Mutating a nanobody against an FMN-binding domain protein

A glutamate projected from a helix of the target, an FMN-binding domain protein from Fusobacteriaceae, placing a negative charge beside a nonpolar patch of proline and isoleucine. This helix, a neighbouring strand and an acidic loop formed the site against which a nanobody was varied. All structures and effects on binding described here were inferred by computation, and none was observed experimentally.

The target sequence was: MRKIDKIRRLGVVLFICSGIFTGFYEMATVLPEFKGKGQGFSGEVSVKVSMSGDEIKNIMVTSHGDTPEIAQMAIDNIIPEIIITQSIEVDDIGGATYTSRGIKEAVGNAIEKSKLL

The starting nanobody sequence was: QVQLQESGGGLVQAGGSLKLSCTASGLSISDYTLGWFRQIARKKREFVASIGTIDDRTNYLDSVKGRFIISRDDAKNTLYLQMNSLKPEDTAVYYCAAVRLRSGSDSWWASKYWGQGTQVTVSS

Computed backbone of the complex, before any changes:
Amino acid sequence: MRKIDKIRRLGVVLFICSGIFTGFYEMATVLPEFKGKGQGFSGEVSVKVSMSGDEIKNIMVTSHGDTPEIAQMAIDNIIPEIIITQSIEVDDIGGATYTSRGIKEAVGNAIEKSKLL
Amino acid sequence: QVQLQESGGGLVQAGGSLKLSCTASGLSISDYTLGWFRQIARKKREFVASIGTIDDRTNYLDSVKGRFIISRDDAKNTLYLQMNSLKPEDTAVYYCAAVRLRSGSDSWWASKYWGQGTQVTVSS
Repeated sequence: MRKIDKIRRLGVVLFICSGIFTGFYEMATVLPEFKGKGQGFSGEVSVKVSMSGDEIKNIMVTSHGDTPEIAQMAIDNIIPEIIITQSIEVDDIGGATYTSRGIKEAVGNAIEKSKLL
Repeated sequence: QVQLQESGGGLVQAGGSLKLSCTASGLSISDYTLGWFRQIARKKREFVASIGTIDDRTNYLDSVKGRFIISRDDAKNTLYLQMNSLKPEDTAVYYCAAVRLRSGSDSWWASKYWGQGTQVTVSS
């Protein structure tokens, strides 16, 4: 269960459609998702990025065309780094440079879409 | 049950040094991207430093580069932050965090764990 203090700054002025007290919280079970695409080694990398305000909450790689073992190495390292730093400005994974770039491009693409709202 | 516990905070004069520790239980830090964050007053938590699982890949907030050193000891399941040349602006509650993708057969998402924080106060 999320603590009220953690989401208070996001929902203090929000209004609710079905109950007064839920207007003080961001809807915790549904976060806006943004799709992004980038060029990997052998094809397109697609991602979904969940956002809470300006915070990246989750990144899911939905498809890629790269060698599974190499792609997995990039995924397992790049995604946690982006989440912990809150930035795509992280180095490529050695041995998986094109997959790393594809993921960063896709996440950047998704984040740019979140700013148009 | 996962637990991250910070220690090593305290009061130190400007120009001094302090070493923070974060000891994990319920997870093996060798599987996680690890980081330090700090929170000043009622502001957002600010990224300070991270260390990855491959080749000790590190990232630093620009204002701490050259002064702070993140490191880890997998045998002790402990993350460290060596803080040198401390400034009053470094005064904050420091938190450790651990992040990795949760494995499922077709799942790709991250889990993140936080410590409870340790106070660092740098006096002028």

Residues were numbered sequentially along each chain, without an antibody numbering scheme. In the starting model, the binder's R57 and N59 in CDR2 met the glutamate, target E81. Binder T33, F37, F47, V99 and L101 lay along the helix, while W108, W109 and A110 in CDR3 reached the strand. Each mutant was made from the running best, initially this design, and its mutations were discarded unless they improved predicted binding.

The first mutant carried T33A and N59Q, and would be expected to bind more weakly than the running best. In CDR1, T33 had rested against target P80, E81 and I84, while N59 had hydrogen-bonded to E81 and touched T85. The mutant could not be placed reliably on the target. Alanine may have offered too little surface, or the longer glutamine may have misplaced its amide, but the two effects could not be separated.

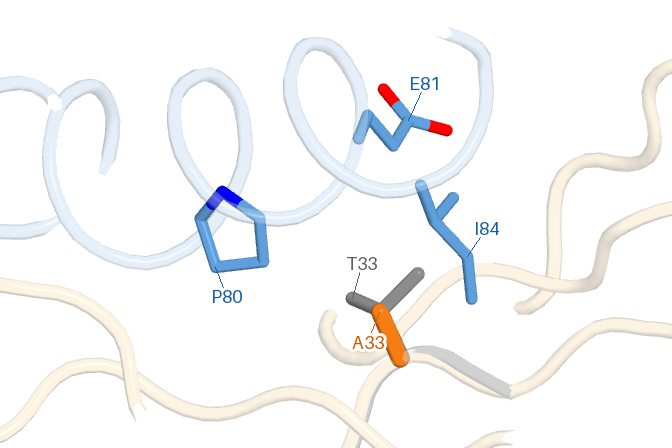
T33A, with the mutant laid onto the earlier pose, showing the old side chain in gray, the new one in orange and target P80, E81 and I84 in blue. These views use one predicted model apiece and draw its polar contacts as dashes; the discussion ignores those that don't recur across predictions.

Against the running best, W108I with W109L likely tied on predicted binding, and the pair was not kept. Both tryptophans had lain on target M60, with W108 also reaching Q72 and I75. The smaller replacements only grazed the target strand, I108 at N58 to M60 and L109 at N58. The contacts did not explain why so much packing could be lost at no evident cost.

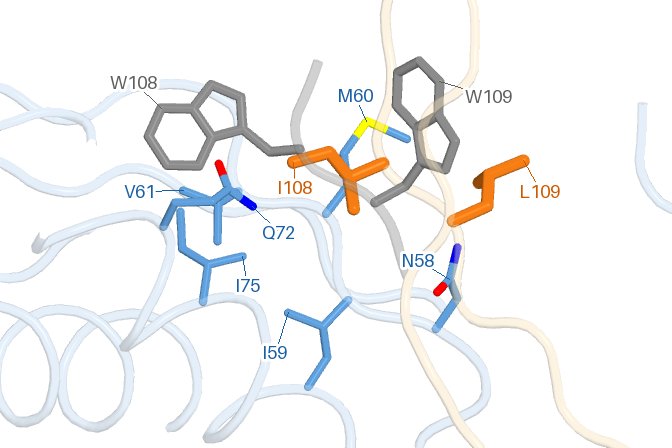
W108I and W109L beside target N58, I59, M60, V61, Q72 and I75.

Carrying L101D and K112N in CDR3, the binder was predicted to be severely impaired in binding relative to the running best. L101 had sat against target I75 and I79, whereas K112 had only brushed I83. No dependable pose emerged for the mutant. Burying a carboxylate among isoleucines is generally costly, which made aspartate a plausible cause, although it was not tested alone.

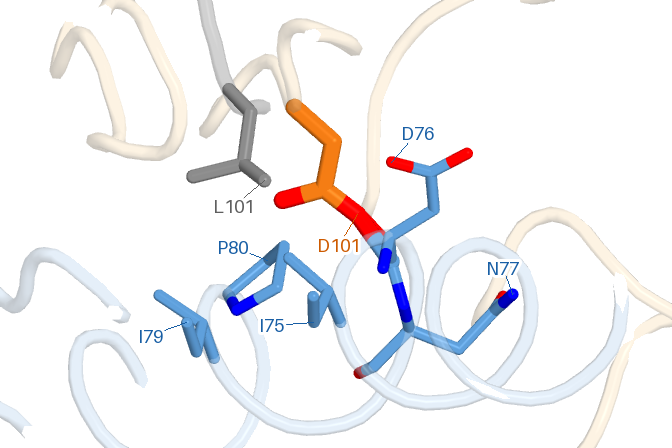
L101D beside target I75, D76, N77, I79 and P80.

After R57F and V99F, computed binding was far worse than that of the running best. R57 had formed a salt bridge with target E81, hydrogen-bonded to the backbone of D91 and D92, and lain against D91 and I93. In CDR3, V99 had fitted among target P80, I83 and I84. Phenylalanine could supply none of the arginine's polar bonds and may have crowded the valine's site, but the mutant's pose was too uncertain to show either effect.

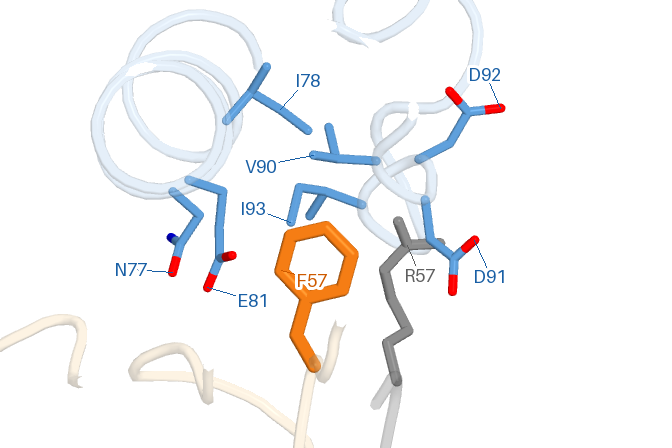
R57F near target E81 and the loop from V90 to I93.

The mutation K112M was flagged as a predicted gain in affinity, and the mutant became the running best. Lysine had made glancing contact with target I83, and methionine did little more, skimming I83 and I84. Elsewhere, binder S107 came to rest on target M60. An uncharged side chain probably suited the edge of this nonpolar patch better, though the direct contact remained light.

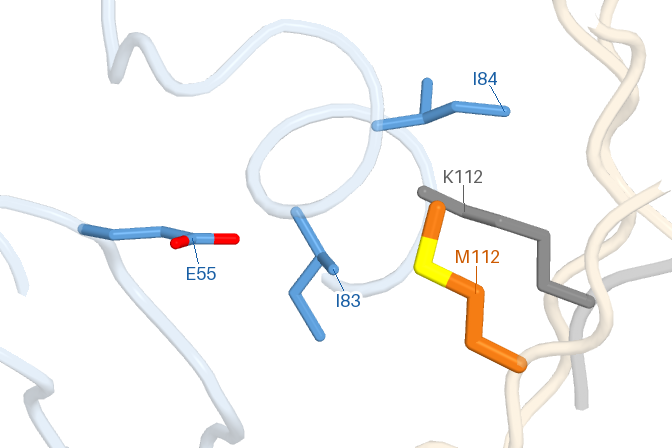
K112M beside target E55, I83 and I84.

One would expect the R57K mutant to bind far more weakly than the running best. Lysine kept the salt bridge with target E81 and added one with D91, but lost the hydrogen bonds to the loop backbone and the contact with I93. The binder also shifted, and its W108 left target H64. Positive charge alone thus seemed insufficient, presumably because arginine's flat guanidinium group can engage a carboxylate and backbone carbonyls together in a geometry that a single amine cannot reproduce.

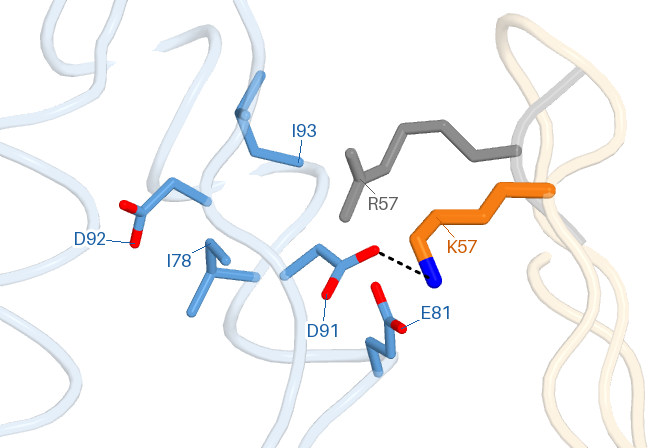
R57K among target I78, E81, D91, D92 and I93.

Against the running best, L34Y with S50L likely lost on modelled binding. Binder position 34, in CDR1, stayed at the fringe of target I84. In CDR2, S50 had scarcely reached target I84 and T85, whereas leucine pressed against E81 and I84. Binder I54 gained contact with target M73, but binder N59 lost its hold on E81 and T85. The leucine may have replaced a polar partner of the glutamate with nonpolar bulk, although the tyrosine could also have contributed.

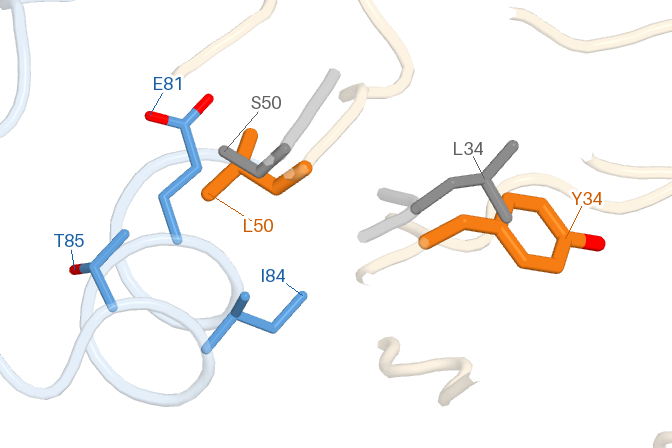
S50L and L34Y beside target E81, I84 and T85.

With D55G and W108Q, the binder was predicted to improve in binding over the running best, and both mutations were carried forward. Position 55 in CDR2 had no lasting contact with the target before or after. W108 had by then lain against target V61, H64, Q72 and I75, with a hydrogen bond to Q72. Glutamine instead followed the strand, bonding through its own backbone to target N58, bonding to the backbone of I59 and resting on M60, which binder S107 released. These bonds may have helped, as may removing a negative charge near an acidic site, but neither mutation was isolated.

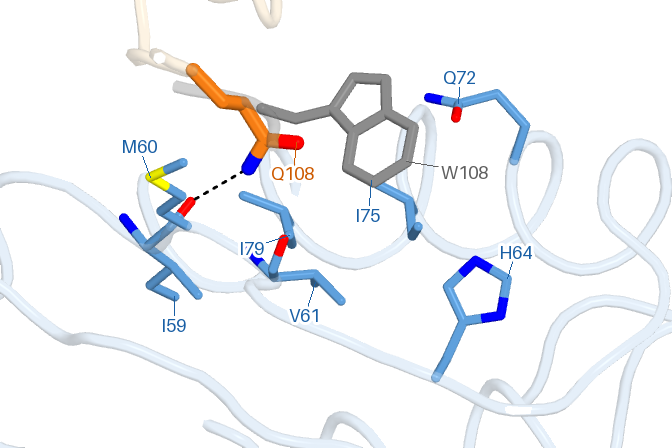
W108Q beside target I59, M60, V61, H64, Q72 and I75.

Predicted binding after N59L and D106W was worse than that of the running best. Leucine touched target V90 but gave up the asparagine's hydrogen bond to E81 and its contact with T85. In CDR3, tryptophan at 106 only skimmed target M60, as aspartate had. Leaving the glutamate without a hydrogen-bond donor at position 59 seemed the likelier cost.

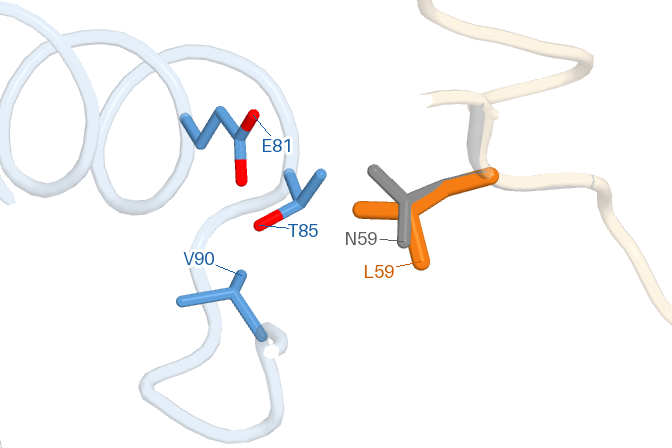
N59L, with the old binder laid onto the new pose, near target E81, T85 and V90.

The pair S28T and T53I registered as about neutral for computed affinity and was set aside. Position 28 in CDR1 made no consistent contact in either form. T53 in CDR2 had hydrogen-bonded to target N77, whereas isoleucine merely brushed D76 and N77, and binder I54 lost its packing on N77 as well. These interactions therefore appeared dispensable.

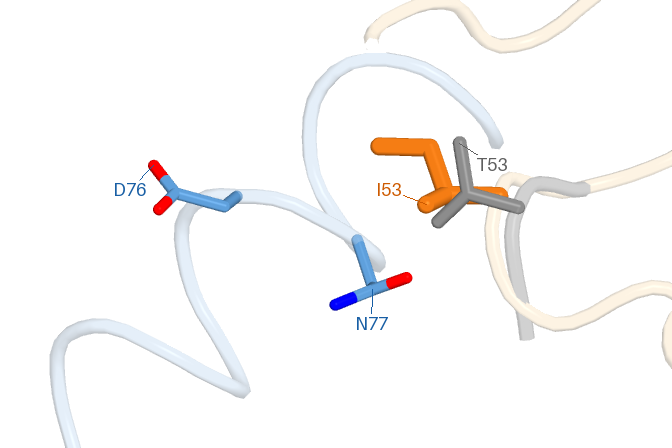
T53I beside target D76 and N77.

Combined with R100G, T53I would be expected to give tighter binding than the running best, and both mutations were retained. Isoleucine again gave up the bond to target N77, and position 100 in CDR3 remained marginal to target P80. Other contacts changed more: binder V99 regained target I83 and W109 reached E33 and K48, while Q108 lost its backbone bond to N58 and its packing on M60. The preceding tie pointed toward glycine, which may have let CDR3 settle differently, but R100G was never tested alone.

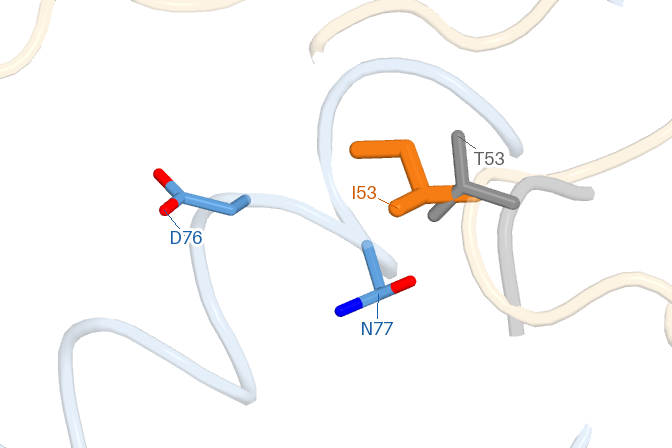
T53I in this mutant, with target D76 and N77.

Set against the running best, L34Y with I54P likely lost on predicted binding. Both positions kept only faint contacts, 34 with target I84 and 54 with target N77, and the backbone of binder I53 even gained a hydrogen bond to N77. The contacts did not account for the loss. Proline may have constrained CDR2, or tyrosine may have fitted poorly within the nanobody itself.

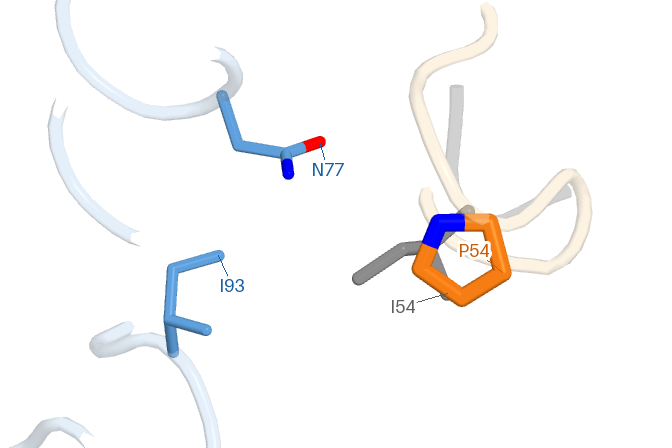
I54P near target N77 and I93.

Carrying S50G and G100L, the binder was greatly impaired in modelled binding relative to the running best. Both positions lost their slight contacts with the target helix, and the pose moved. Binder T33 gained target E81 and Q108 bonded to N58 and I59, but binder N59 lost its bond to E81, V99 left I83 and W109 left E33. Leucine may have undone a loop arrangement that glycine allowed, though removing the serine could also have mattered.

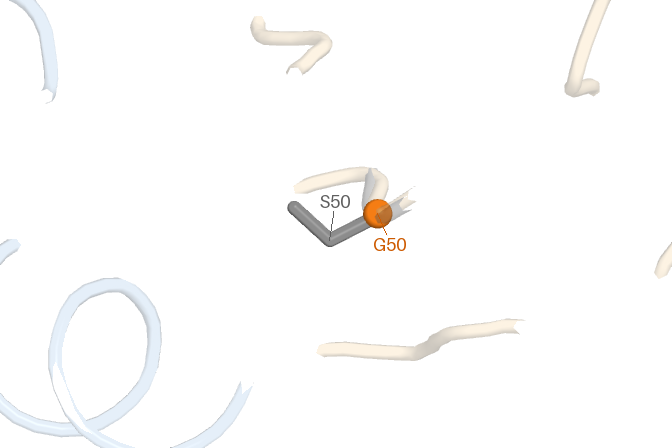
S50G, with the old binder laid onto the new pose and no target residue near enough to draw.

After G100I and L101F, expected binding fell far below that of the running best. Phenylalanine met the same target residues as leucine, I75, I79 and P80, while position 100 lost its light touch on P80. The binder moved, its Q108 engaging target N58, M60 and V61 as F47 lost I84, V99 lost I83 and W109 lost E33. Either a stiffer loop or a bulkier ring could have displaced it.

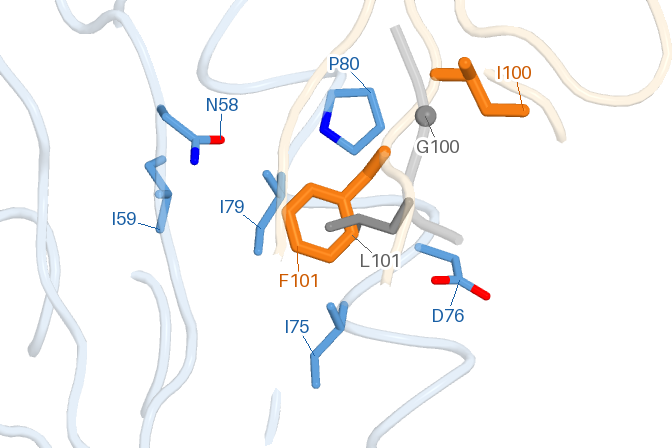
L101F and G100I beside target N58, I59, I75, D76, I79 and P80.

The pair I53V and L101Y was flagged as a large predicted loss of affinity. Valine, like isoleucine, hardly touched target N77. Tyrosine kept target I79 and P80 and hydrogen-bonded to the backbone of I59, but left I75. Binder Q108 again gained strand contacts, while V99 lost target I83 and W109 lost E33 and K48. Because G100 was still present, this similar rearrangement suggested that an aromatic ring at 101 could itself be disruptive.

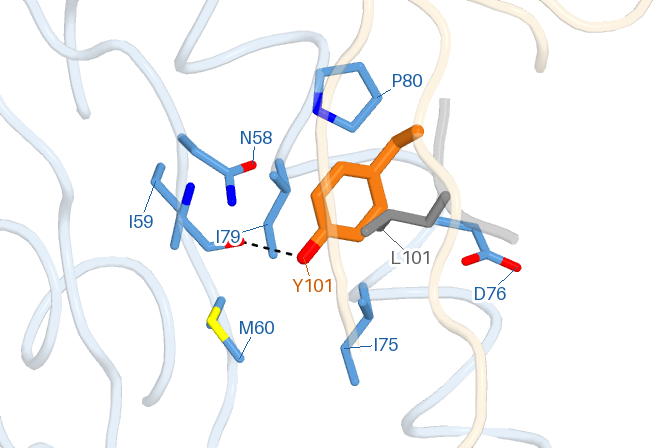
L101Y beside target N58, I59, M60, I75, I79 and P80.

One would expect the W109E mutant to bind more weakly than the running best. The tryptophan had spread across target E33, K48, S50, N58, I59 and M60, whereas glutamate only grazed N58 and M60 and formed no salt bridge with K48. Binder M112 also lost its contact with target N58. In this arrangement the strand surface seemed to favor a broad ring, although leucine had been tolerated alongside W108I when W109 rested on M60 alone.

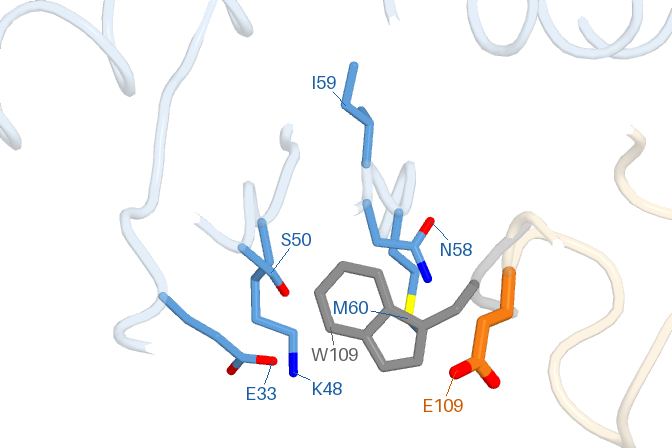
W109E against target E33, K48, S50, N58, I59 and M60.

Against the running best, S107T in CDR3 likely lost on computed binding. Serine had lightly touched target M60, V61 and T62, and threonine brushed only M60. The pose shifted, with binder Q108 bonding to target N58 and I59 while V99 lost I83 and W109 lost E33 and K48. One added methyl group, branching close to the backbone, was apparently enough to reposition the loop.

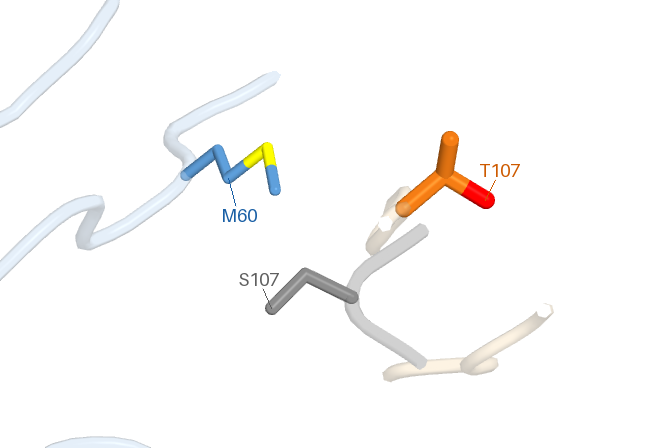
S107T, with the old binder laid onto the new pose, beside target M60.

The best design overall carried T53I, D55G, R100G, W108Q and K112M. It was predicted to bind far better than the starting nanobody, and its interface was modelled with confidence.

Its sequence was: QVQLQESGGGLVQAGGSLKLSCTASGLSISDYTLGWFRQIARKKREFVASIGIIGDRTNYLDSVKGRFIISRDDAKNTLYLQMNSLKPEDTAVYYCAAVGLRSGSDSQWASMYWGQGTQVTVSS

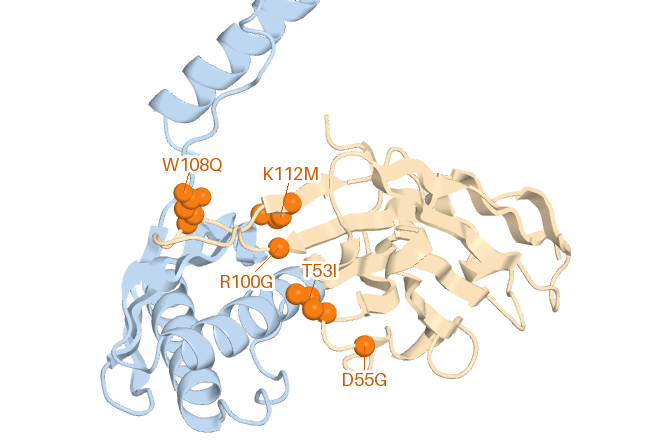
The whole final complex, with the target in pale blue, the binder in pale orange and the side chains that differ from the start as orange spheres.

The predictions favored a binder that met target E81 with specific polar partners: arginine at 57, which also bonded to the backbone of the acidic loop, and asparagine at 59. Along the nonpolar face of the helix they favored the modest side chains of binder T33, V99 and L101, flanked by the framework residues F37 and F47, which were never varied, and methionine over lysine at 112. On the strands they favored a broad tryptophan at 109, next to the backbone bond from binder A110 to target N58, in a loop with glycine at 100 and serine at 107.

They disfavored lysine at 57, glutamate at 109 and threonine at 107. On the less direct evidence of paired mutations, they also disfavored charge or aromatic bulk at 101, phenylalanine at 57 or 99, tyrosine at 34, leucine or isoleucine at 100, and replacement of binder S50 or N59. Once CDR3 held V99 against target I83 and W109 against target E33, every mutant that broke those contacts was predicted to bind worse, even where it gained hydrogen bonds.